# Side-chain replacements in a nanobody against an Actinokineospora carrier domain

The surface covered by this nanobody is a largely hydrophobic helical face and an adjoining loop with exposed backbone. It belongs to a carrier domain-containing protein from Actinokineospora, of which the sequence here may be a single domain. All structures and binding outcomes described below come from computation, not measurement.

Target sequence: MSGVPGGARTIEAVTRFVLERFLPDVPADELDPDLDLVAAGVLDSLGVLRLLTWLQDTYDVPAHEVDLVELRSVRAVARLAETPVRAG

Starting nanobody: EVQLLESGGGLVQPGGSLRLSCAASGRTDGILIMAWFRQAPGKERELVSEIKYDGSTNYADSVKGRFTISRDNSKNTLYLQMNSLKPEDTAVYYCNALQWRGGLIGLYWGQGTLVTVSS

Structure prediction before any mutation:
């Protein structure tokens, strides 16, 4: 994991967002970036709305017609965040 | 795709009331949540209130007891009743909708409606 440019910082930012809004009792180093947030019940429809709003405001992510797989985990969200132009 | 059109903004004195509307059109099946956000000059956009498809609601602390979100399912229209308005409520208010349809998620915004609370 060490030395991935941009990815590690983005994963850290997404981790913080998820912990602060959905898992306030979990330490940051205990959230697996590959955990399925939907299957684990962490991310529901309200959570998706808030997450996409934050991504749009923070990373300019186009938030139309996003495949759920791109929101499934912190790592997936970080990859989406690092794709600032998603022209259809 | 979903189109959202806000209306009802305007100038009002402190203590007054306004009712905002947001009409949803287009491919509106699968809308799970509709929400109101607002953005005051120089500030980040903030969530004001949200309503889920099942009717459950949530409010920002700063508006609890003064604002009421509702929706008319037959008209695909979202409302925000704003009472006891304060100067700090001055902002552009945006309607927002989350749709899950066909395995895809979409977040859609209206263009906003300006609310000014000033004597």
């Amino acid at each position: 994991m060490s030395g991935v440019p941009g990815g590690a910082r983005t994963i850290e930012a997404v981790t913080r967002f998820v912990l602060e809004r959905f898992l306030p009792d979990v330490p940051a180093d205990e959230l697996d970036p590959d955990l399925d947030l939907v299957a684990a019940g962490v991310l529901d429809s309200l959570g998706v709305l808030r997450l996409l709003t934050w991504l749009q405001d923070t990373y300019d992510v186009p938030a139309h017609e996003v495949d759920l797989v791109e929101l499934r985990s912190v790592r997936a969200v970080a990859r989406l965040a690092e794709t600032p132009v998603r022209a259809g | 795709e979903v189109q959202l059109l806000e209306s009802g903004g305007g100038l009002v004195q402190p203590g007054g009331s306004l009712r905002l509307s947001c009409a949803a059109s287009g491919r509106t099946d699968g809308i799970l949540i509709m929400a109101w956000f607002r953005q005051a000059p120089g500030k980040e956009r903030e969530l004001v209130s949200e309503i889920k498809y099942d009717g459950s609601t949530n409010y920002a602390d700063s508006v609890k007891g003064r604002f009421t979100i509702s929706r008319d399912n037959s008209k695909n229209t979202l409302y925000l009743q704003m009472n006891s308005l304060k100067p700090e409520d001055t902002a552009v208010y945006y309607c927002n909708a989350l749709q899950w349809r066909g395995g895809l998620i979409g977040l859609y915004w209206g263009q906003g409606t300006l609310v000014t609370v000033s004597s």

Residues are numbered sequentially along each chain, not by an antibody scheme. In the starting model, binder residues L32, I33, F37 and L98 lie against the target helix that spans S45 to T53. Binder I105 and L107, both in CDR3, form backbone hydrogen bonds with the target loop between A63 and V66. Each variant is made from, and compared with, the best design so far, called the baseline.

## L98Y

Binder L98, in CDR3, rests against target S45, V48 and L49. With tyrosine in its place, the variant underperforms the starting design in silico, and leucine stays. No reliable bound arrangement emerges, so the cause can only be guessed: a large ring with a polar tip may not fit this close to the helix.

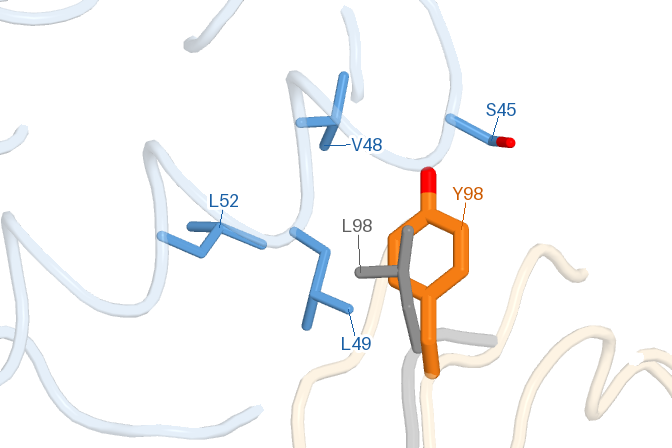
L98Y beside target S45, V48, L49 and L52, with the old side chain in gray, the new one in orange and target residues in blue. Throughout, dashed lines are the polar contacts of just the one model drawn; only those that persist from model to model count as bonds in the text.

## I105F

Binder I105 touches target V48 and L68, while its backbone pairs with E65 and V66. The phenylalanine variant outperforms the baseline in silico by a wide margin and takes its place. F105 keeps these contacts and also reaches target L71. Elsewhere, binder L104 gains target V66, and binder E50 loses its salt bridge to target R50. The broad aromatic ring probably fills the hydrophobic space between V48 and L68 more fully.

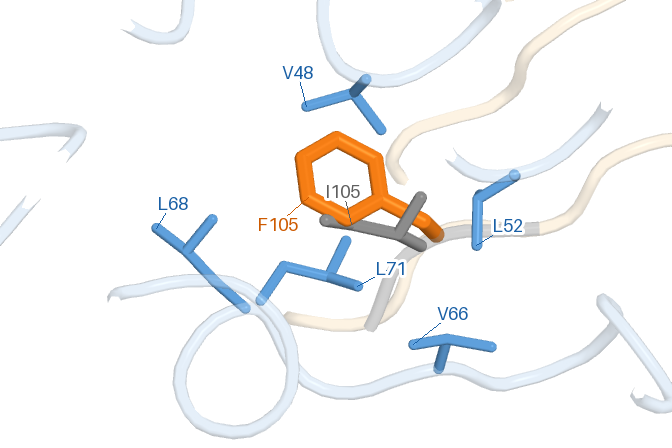
I105F among target V48, L52, V66, L68 and L71.

## G106L

Binder G106, in CDR3, only grazes target A63, H64 and E65. Leucine here underperforms severely in silico and is discarded. It packs against E65, but the neighboring backbone pairing shifts: binder F105 loses its hydrogen bond to E65, and binder L107 bonds to H64 instead of A63 and leaves target T53. The added bulk appears to displace CDR3 along the loop.

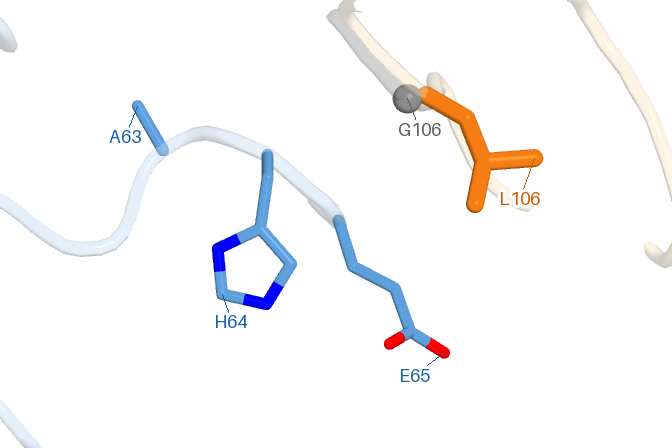
G106L beside target A63, H64 and E65.

## G106D

The same glycine, with its faint contact to the target loop, now becomes aspartate. This variant outperforms the baseline in silico and is carried forward with F105. D106 lies against target H64 and hydrogen-bonds to the backbone of E65. Binder L47 also gains target R50, while binder L104 loses V66. A short polar side chain seems able to add a bond here without upsetting the backbone pairing.

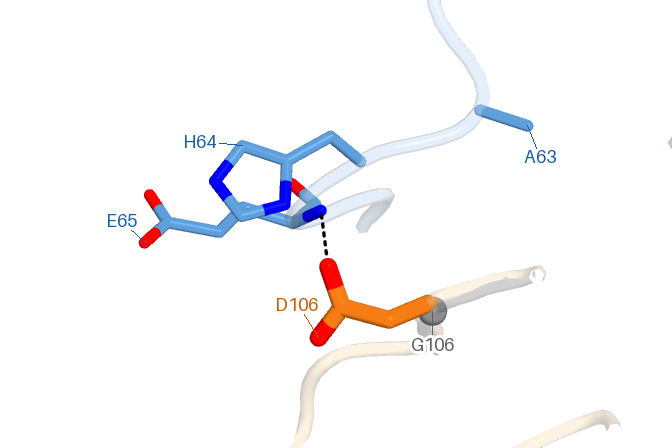
G106D with target A63, H64 and E65.

## L104Y

In CDR3, binder L104 lies across target E65 and D67. Its replacement by tyrosine performs on a par with the baseline in silico and is not adopted. The ring adds contact with target V66, while binder L47 loses target R50. Extra bulk along this acidic stretch is apparently tolerated but brings no net benefit.

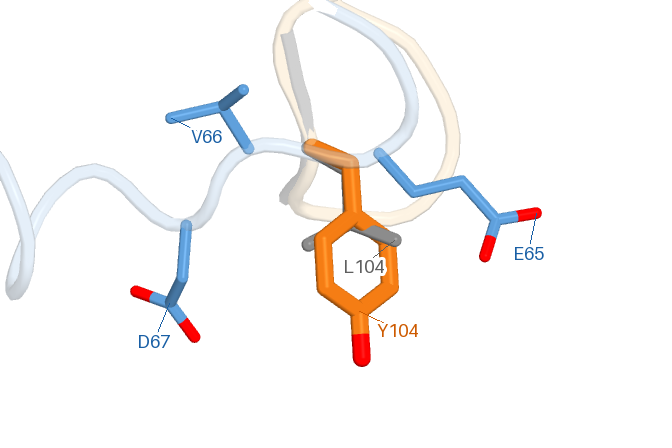
L104Y alongside target E65, V66 and D67.

## L98I/L104G/F105D

Three CDR3 residues change together: L98, which touches target S45, V48 and L49; L104, which touches E65 and D67; and F105, which meets V48, L68 and L71. In silico the combination greatly underperforms the baseline, which stands. The complex cannot be modelled with confidence. Placing a carboxylate among hydrophobic side chains at position 105 is a plausible cause, but its effect cannot be separated from the others.

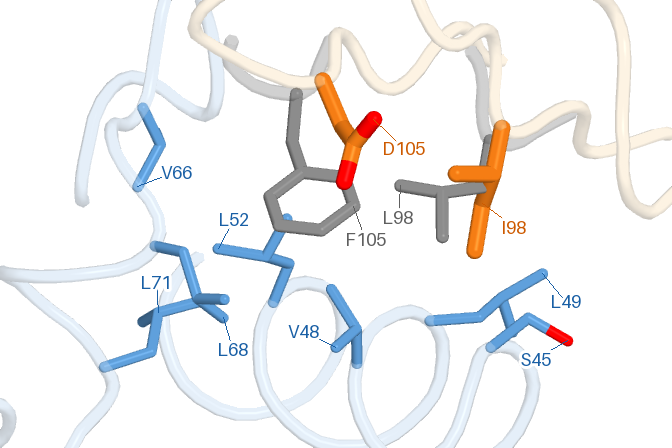
F105D and L98I laid onto the earlier design's pose, with target S45, V48, L49, L68 and L71.

## N96L

Binder N96, at the base of CDR3, contacts target L49. The leucine variant underperforms in silico and is set aside. L96 still touches L49, but binder L98 loses target S45, binder L47 loses target R50, and a baseline salt bridge between binder K52 and target D44 disappears. These scattered losses suggest that the bulkier side chain changes how the nanobody sits on the helix.

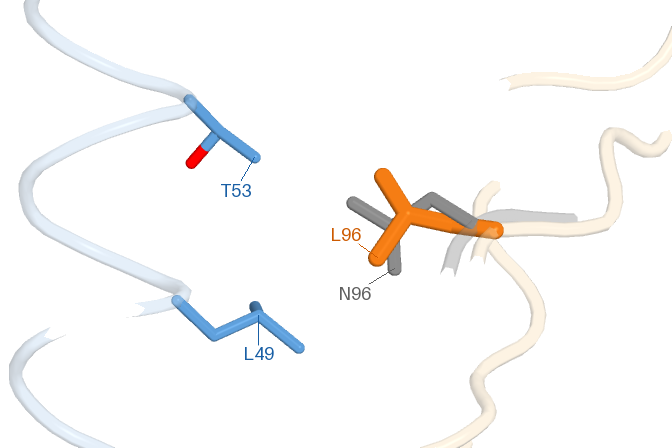
N96L near target L49 and T53.

## I33Q/L104Y/D106N

Binder I33, in CDR1, covers target S45, L46 and L49. It changes along with L104, which lies on target E65 and D67, and D106, which engages H64 and the E65 backbone. The variant underperforms heavily in silico and is dropped.

Q33 hydrogen-bonds to S45 and the L46 backbone while still touching L46 and L49. Y104 adds V66, and N106 keeps the contacts of aspartate, so the contacts offer no clear explanation. Since L104Y alone makes little difference, suspicion falls on burying a polar amide at 33, removing the charge at 106, or both.

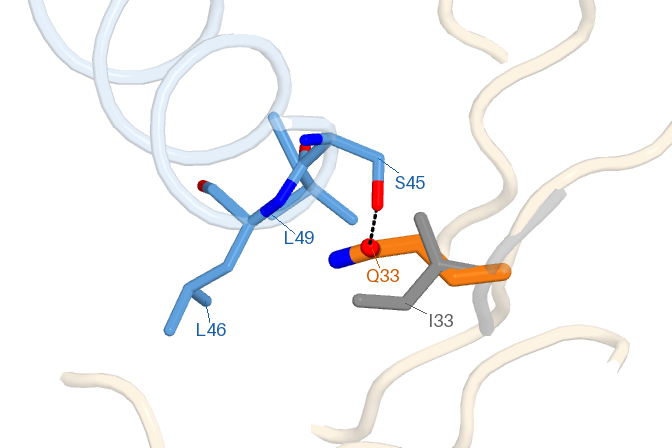
I33Q against target S45, L46 and L49.

## N96G

Glycine removes the side chain with which binder N96 touches target L49. The variant matches the baseline in silico, and asparagine is retained. G96 makes no lasting contact with the target, which implies that the asparagine's contact contributes little.

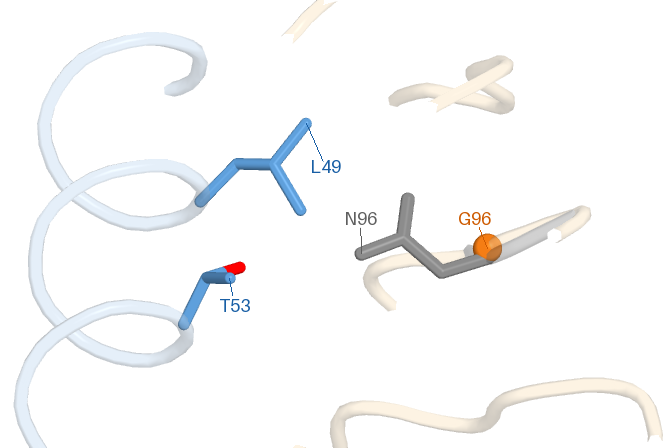
N96G near target L49 and T53.

## I33M

Methionine replaces binder I33 over target S45, L46 and L49. The result underperforms in silico, so isoleucine remains. M33 reaches the same residues, although binder N96 loses target L49. A compact, branched side chain may suit this patch better than a long, flexible one.

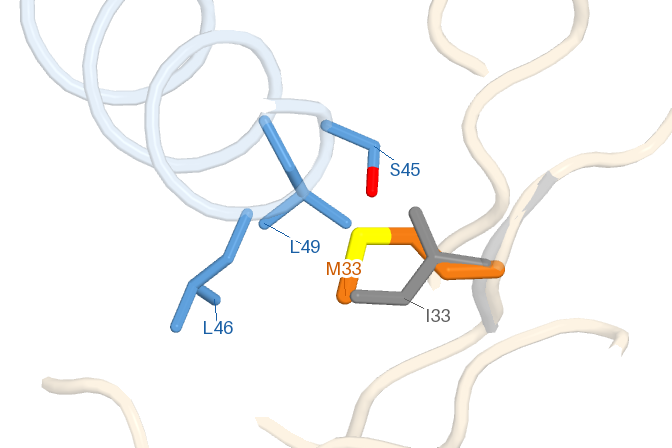
I33M against target S45, L46 and L49.

## F105L

Binder F105, seated among target V48, L68 and L71, becomes leucine. In silico this replacement underperforms, leaving the baseline unchanged. L105 preserves the backbone bonds and the contacts with V48 and L68, and touches V66 instead of L71. As with the original isoleucine, an aliphatic group probably fills the site less well than a ring.

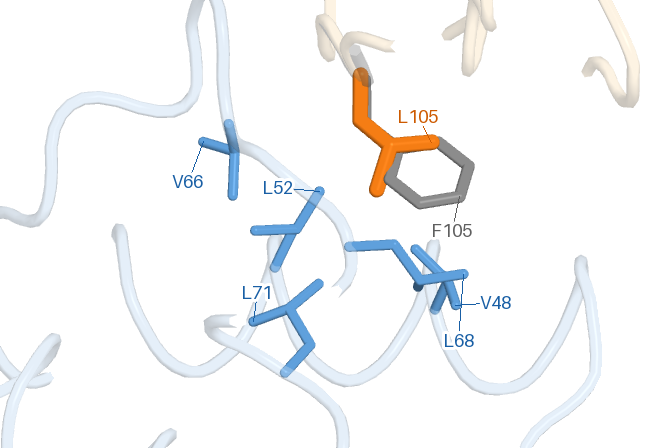
F105L among target V48, L52, V66, L68 and L71.

## L104T

Threonine takes the place of binder L104, which spans target E65 and D67. The variant underperforms the baseline in silico and is not kept. T104 touches E65 and V66 but no longer D67. Because leucine and tyrosine both reach D67 and fare alike, sufficient length may be what this position needs.

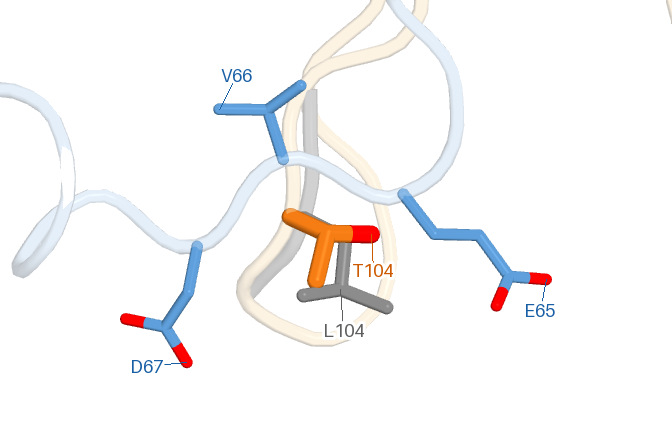
L104T alongside target E65, V66 and D67.

## D106H

Binder D106 rests on target H64 and bonds to the E65 backbone. Histidine underperforms it in silico, and aspartate stays. H106 packs against E65 and hydrogen-bonds to it, but binder L104 loses its contact with E65 and binder F105 its backbone bond there. Binder L107 gains a backbone bond to H64 and leaves target T53. The resemblance to G106L suggests that a bulky residue here disturbs its neighbors even when it makes a bond of its own.

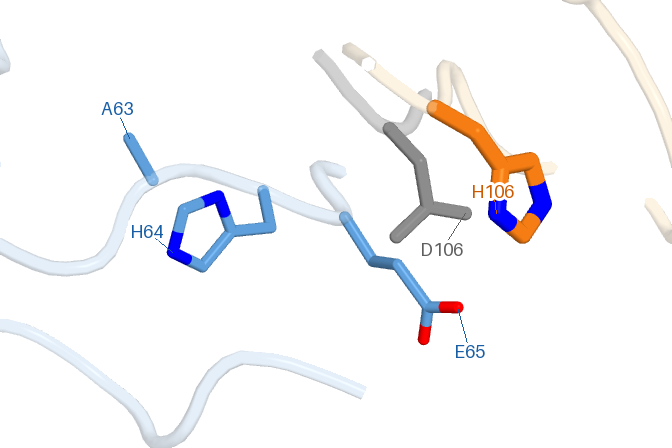
D106H beside target A63, H64 and E65.

## E50Y/N58G/N96S

In CDR2, binder E50 touches target L46 and binder N58 has no persistent target contact; in CDR3, N96 touches target L49. Replacing all three gives a variant that outperforms the baseline in silico and succeeds it. Y50 still lies on L46, G58 stays out of contact, and S96 only brushes L49. Tyrosine may be a better partner than glutamate for a hydrophobic leucine, but the contacts change little and no single replacement can be credited.

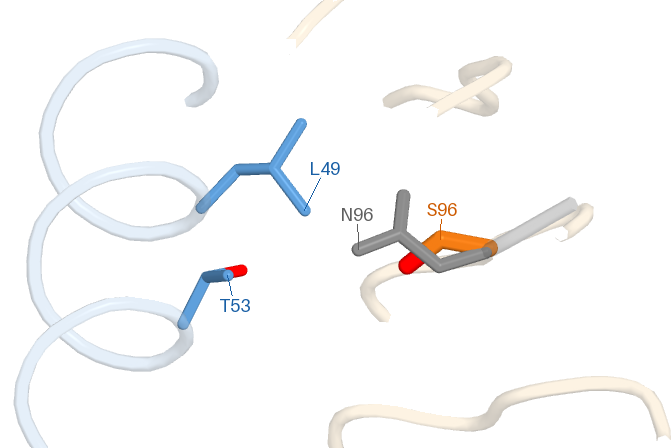
N96S near target L49 and T53.

## L32T

Binder L32, in CDR1, leans on target S45. With threonine there, performance in silico is essentially unchanged, and the baseline keeps leucine. T32 scarcely reaches S45, so close packing at this position seems dispensable.

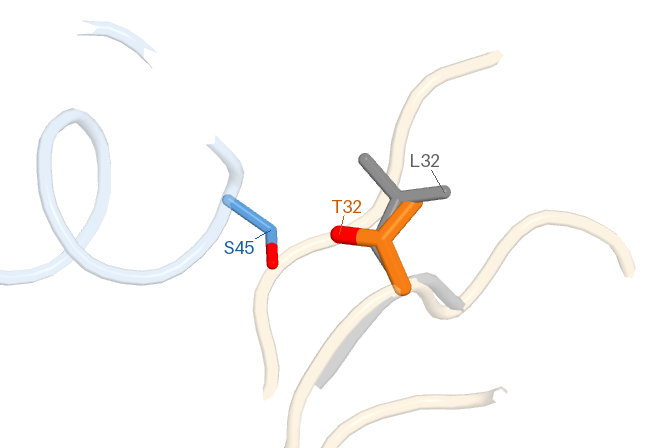
L32T next to target S45.

## I33V/Y50F/D106K

This variant alters binder I33, over target S45, L46 and L49; binder Y50, on L46; and binder D106, at H64 and the E65 backbone. It underperforms in silico by a large margin and is discarded.

V33 and F50 keep their predecessors' contacts, whereas K106 touches only E65. Binder F105 loses its backbone bond to E65, and binder L107 leaves A63 and bonds to the H64 backbone. This echoes leucine and histidine at 106 and points to the lysine, though the other replacements may contribute.

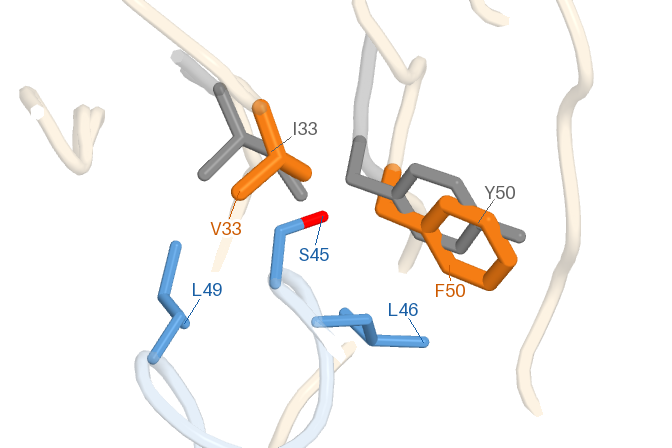
I33V and Y50F with target S45, L46 and L49.

## L107Y

Binder L107 nestles against target L52, T53 and A63 and pairs with the A63 backbone. Tyrosine strongly underperforms it in silico, so leucine is retained. Y107 keeps all these contacts, adds target L49 and Q56, and hydrogen-bonds to T53 and Q56. The contacts therefore do not explain the result. Crowding, or the cost of burying a hydroxyl, may outweigh the added interactions.

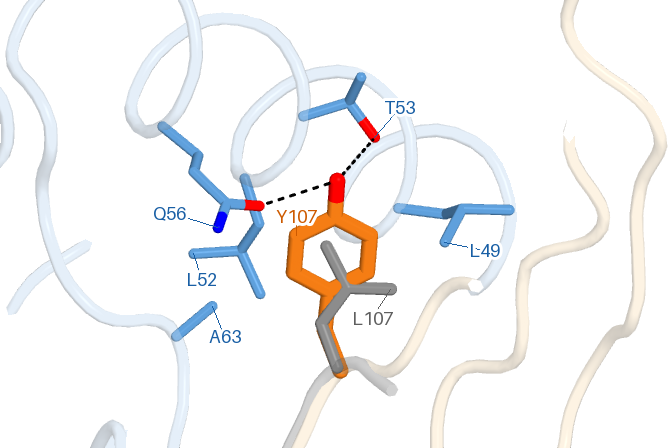
L107Y among target L49, L52, T53, Q56 and A63.

## K52D

Binder K52, in CDR2, forms a salt bridge with target D44, and aspartate reverses its charge. The variant is level with the baseline in silico and is not taken up. D52 only skims target S45, and binder L32 loses its contact there. The salt bridge seems to be worth little, as is common for ion pairs that compete with water.

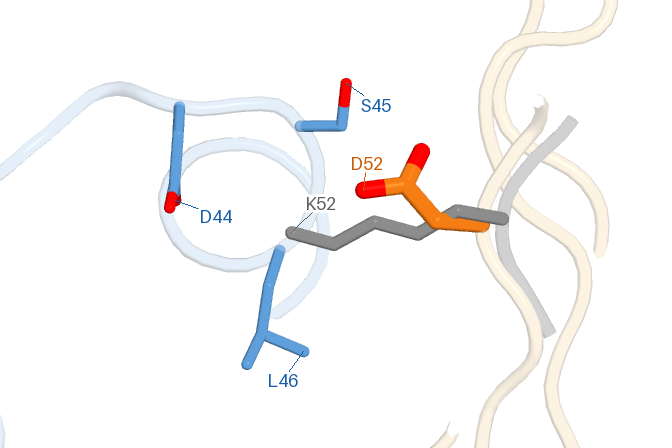
K52D near target D44, S45 and L46.

## F105Y

Tyrosine adds a hydroxyl to binder F105, which contacts target V48, L68 and L71. The two designs perform about equally in silico, and phenylalanine stays. Y105 retains V48, L68 and the backbone bonds but loses L71. This suggests that the aromatic ring matters more than the L71 contact itself.

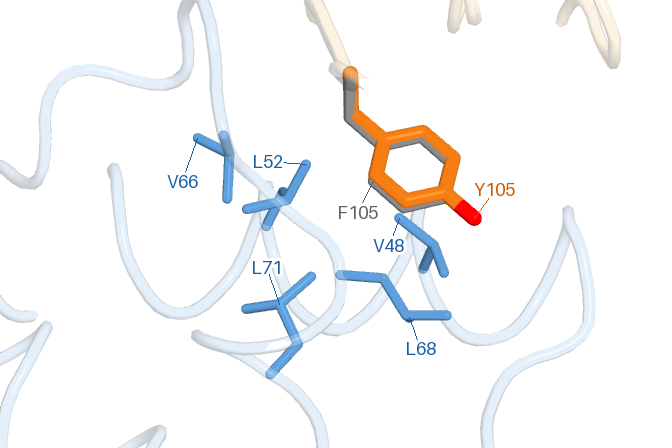
F105Y among target V48, L52, V66, L68 and L71.

## E50Y/N58G/N96S/I105F/G106D

The best design overall accumulates I105F, G106D and the joint replacement E50Y/N58G/N96S. It far outperforms the starting nanobody in silico, and its interface is predicted with confidence.

Final nanobody: EVQLLESGGGLVQPGGSLRLSCAASGRTDGILIMAWFRQAPGKERELVSYIKYDGSTGYADSVKGRFTISRDNSKNTLYLQMNSLKPEDTAVYYCSALQWRGGLFDLYWGQGTLVTVSS

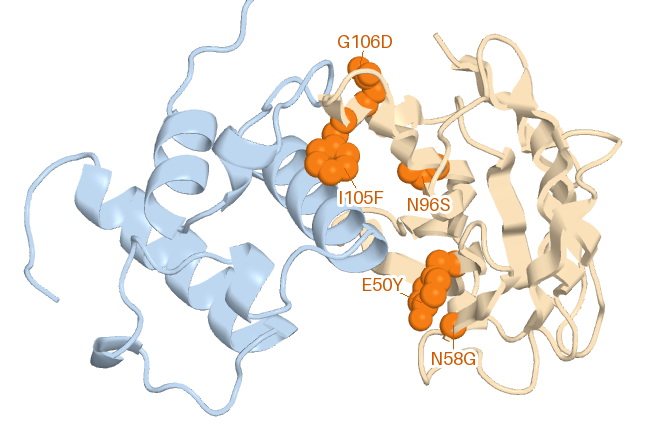
The final complex, with the target in pale blue, the binder in pale orange and the side chains that differ from the start as orange spheres.

The predictions favor a binder whose CDR3 pairs its backbone with target A63, E65 and V66 while turning hydrophobic side chains toward the helices. Binder position 105 does best with an aromatic ring, phenylalanine or tyrosine, against target V48 and L68. Position 106 favors aspartate, which bonds to the loop without shifting it. Position 107 prefers leucine to tyrosine, and 104 appears to need enough length to reach target D67.

On the main target helix, the modelled interface rests on binder I33 and L98, where branched aliphatic side chains are favored. The framework adds F37 on target L49 and T53, W109 on T53 and Q56, L47 on R50, and a salt bridge from binder R45 to target D57, though none of these is tested by replacement. Binder positions 32 and 52 tolerate the changes tried, and 96 accepts small residues. Tyrosine at 50 is supported only as part of a combination.

The predictions disfavor bulky residues at binder position 106, tyrosine at 98 or 107, leucine at 96, methionine at 33 and loss of the ring at 105. Additional contacts alone do not assure stronger predicted binding. The favored side chains fit the hydrophobic face and leave the backbone pairing with the target loop intact.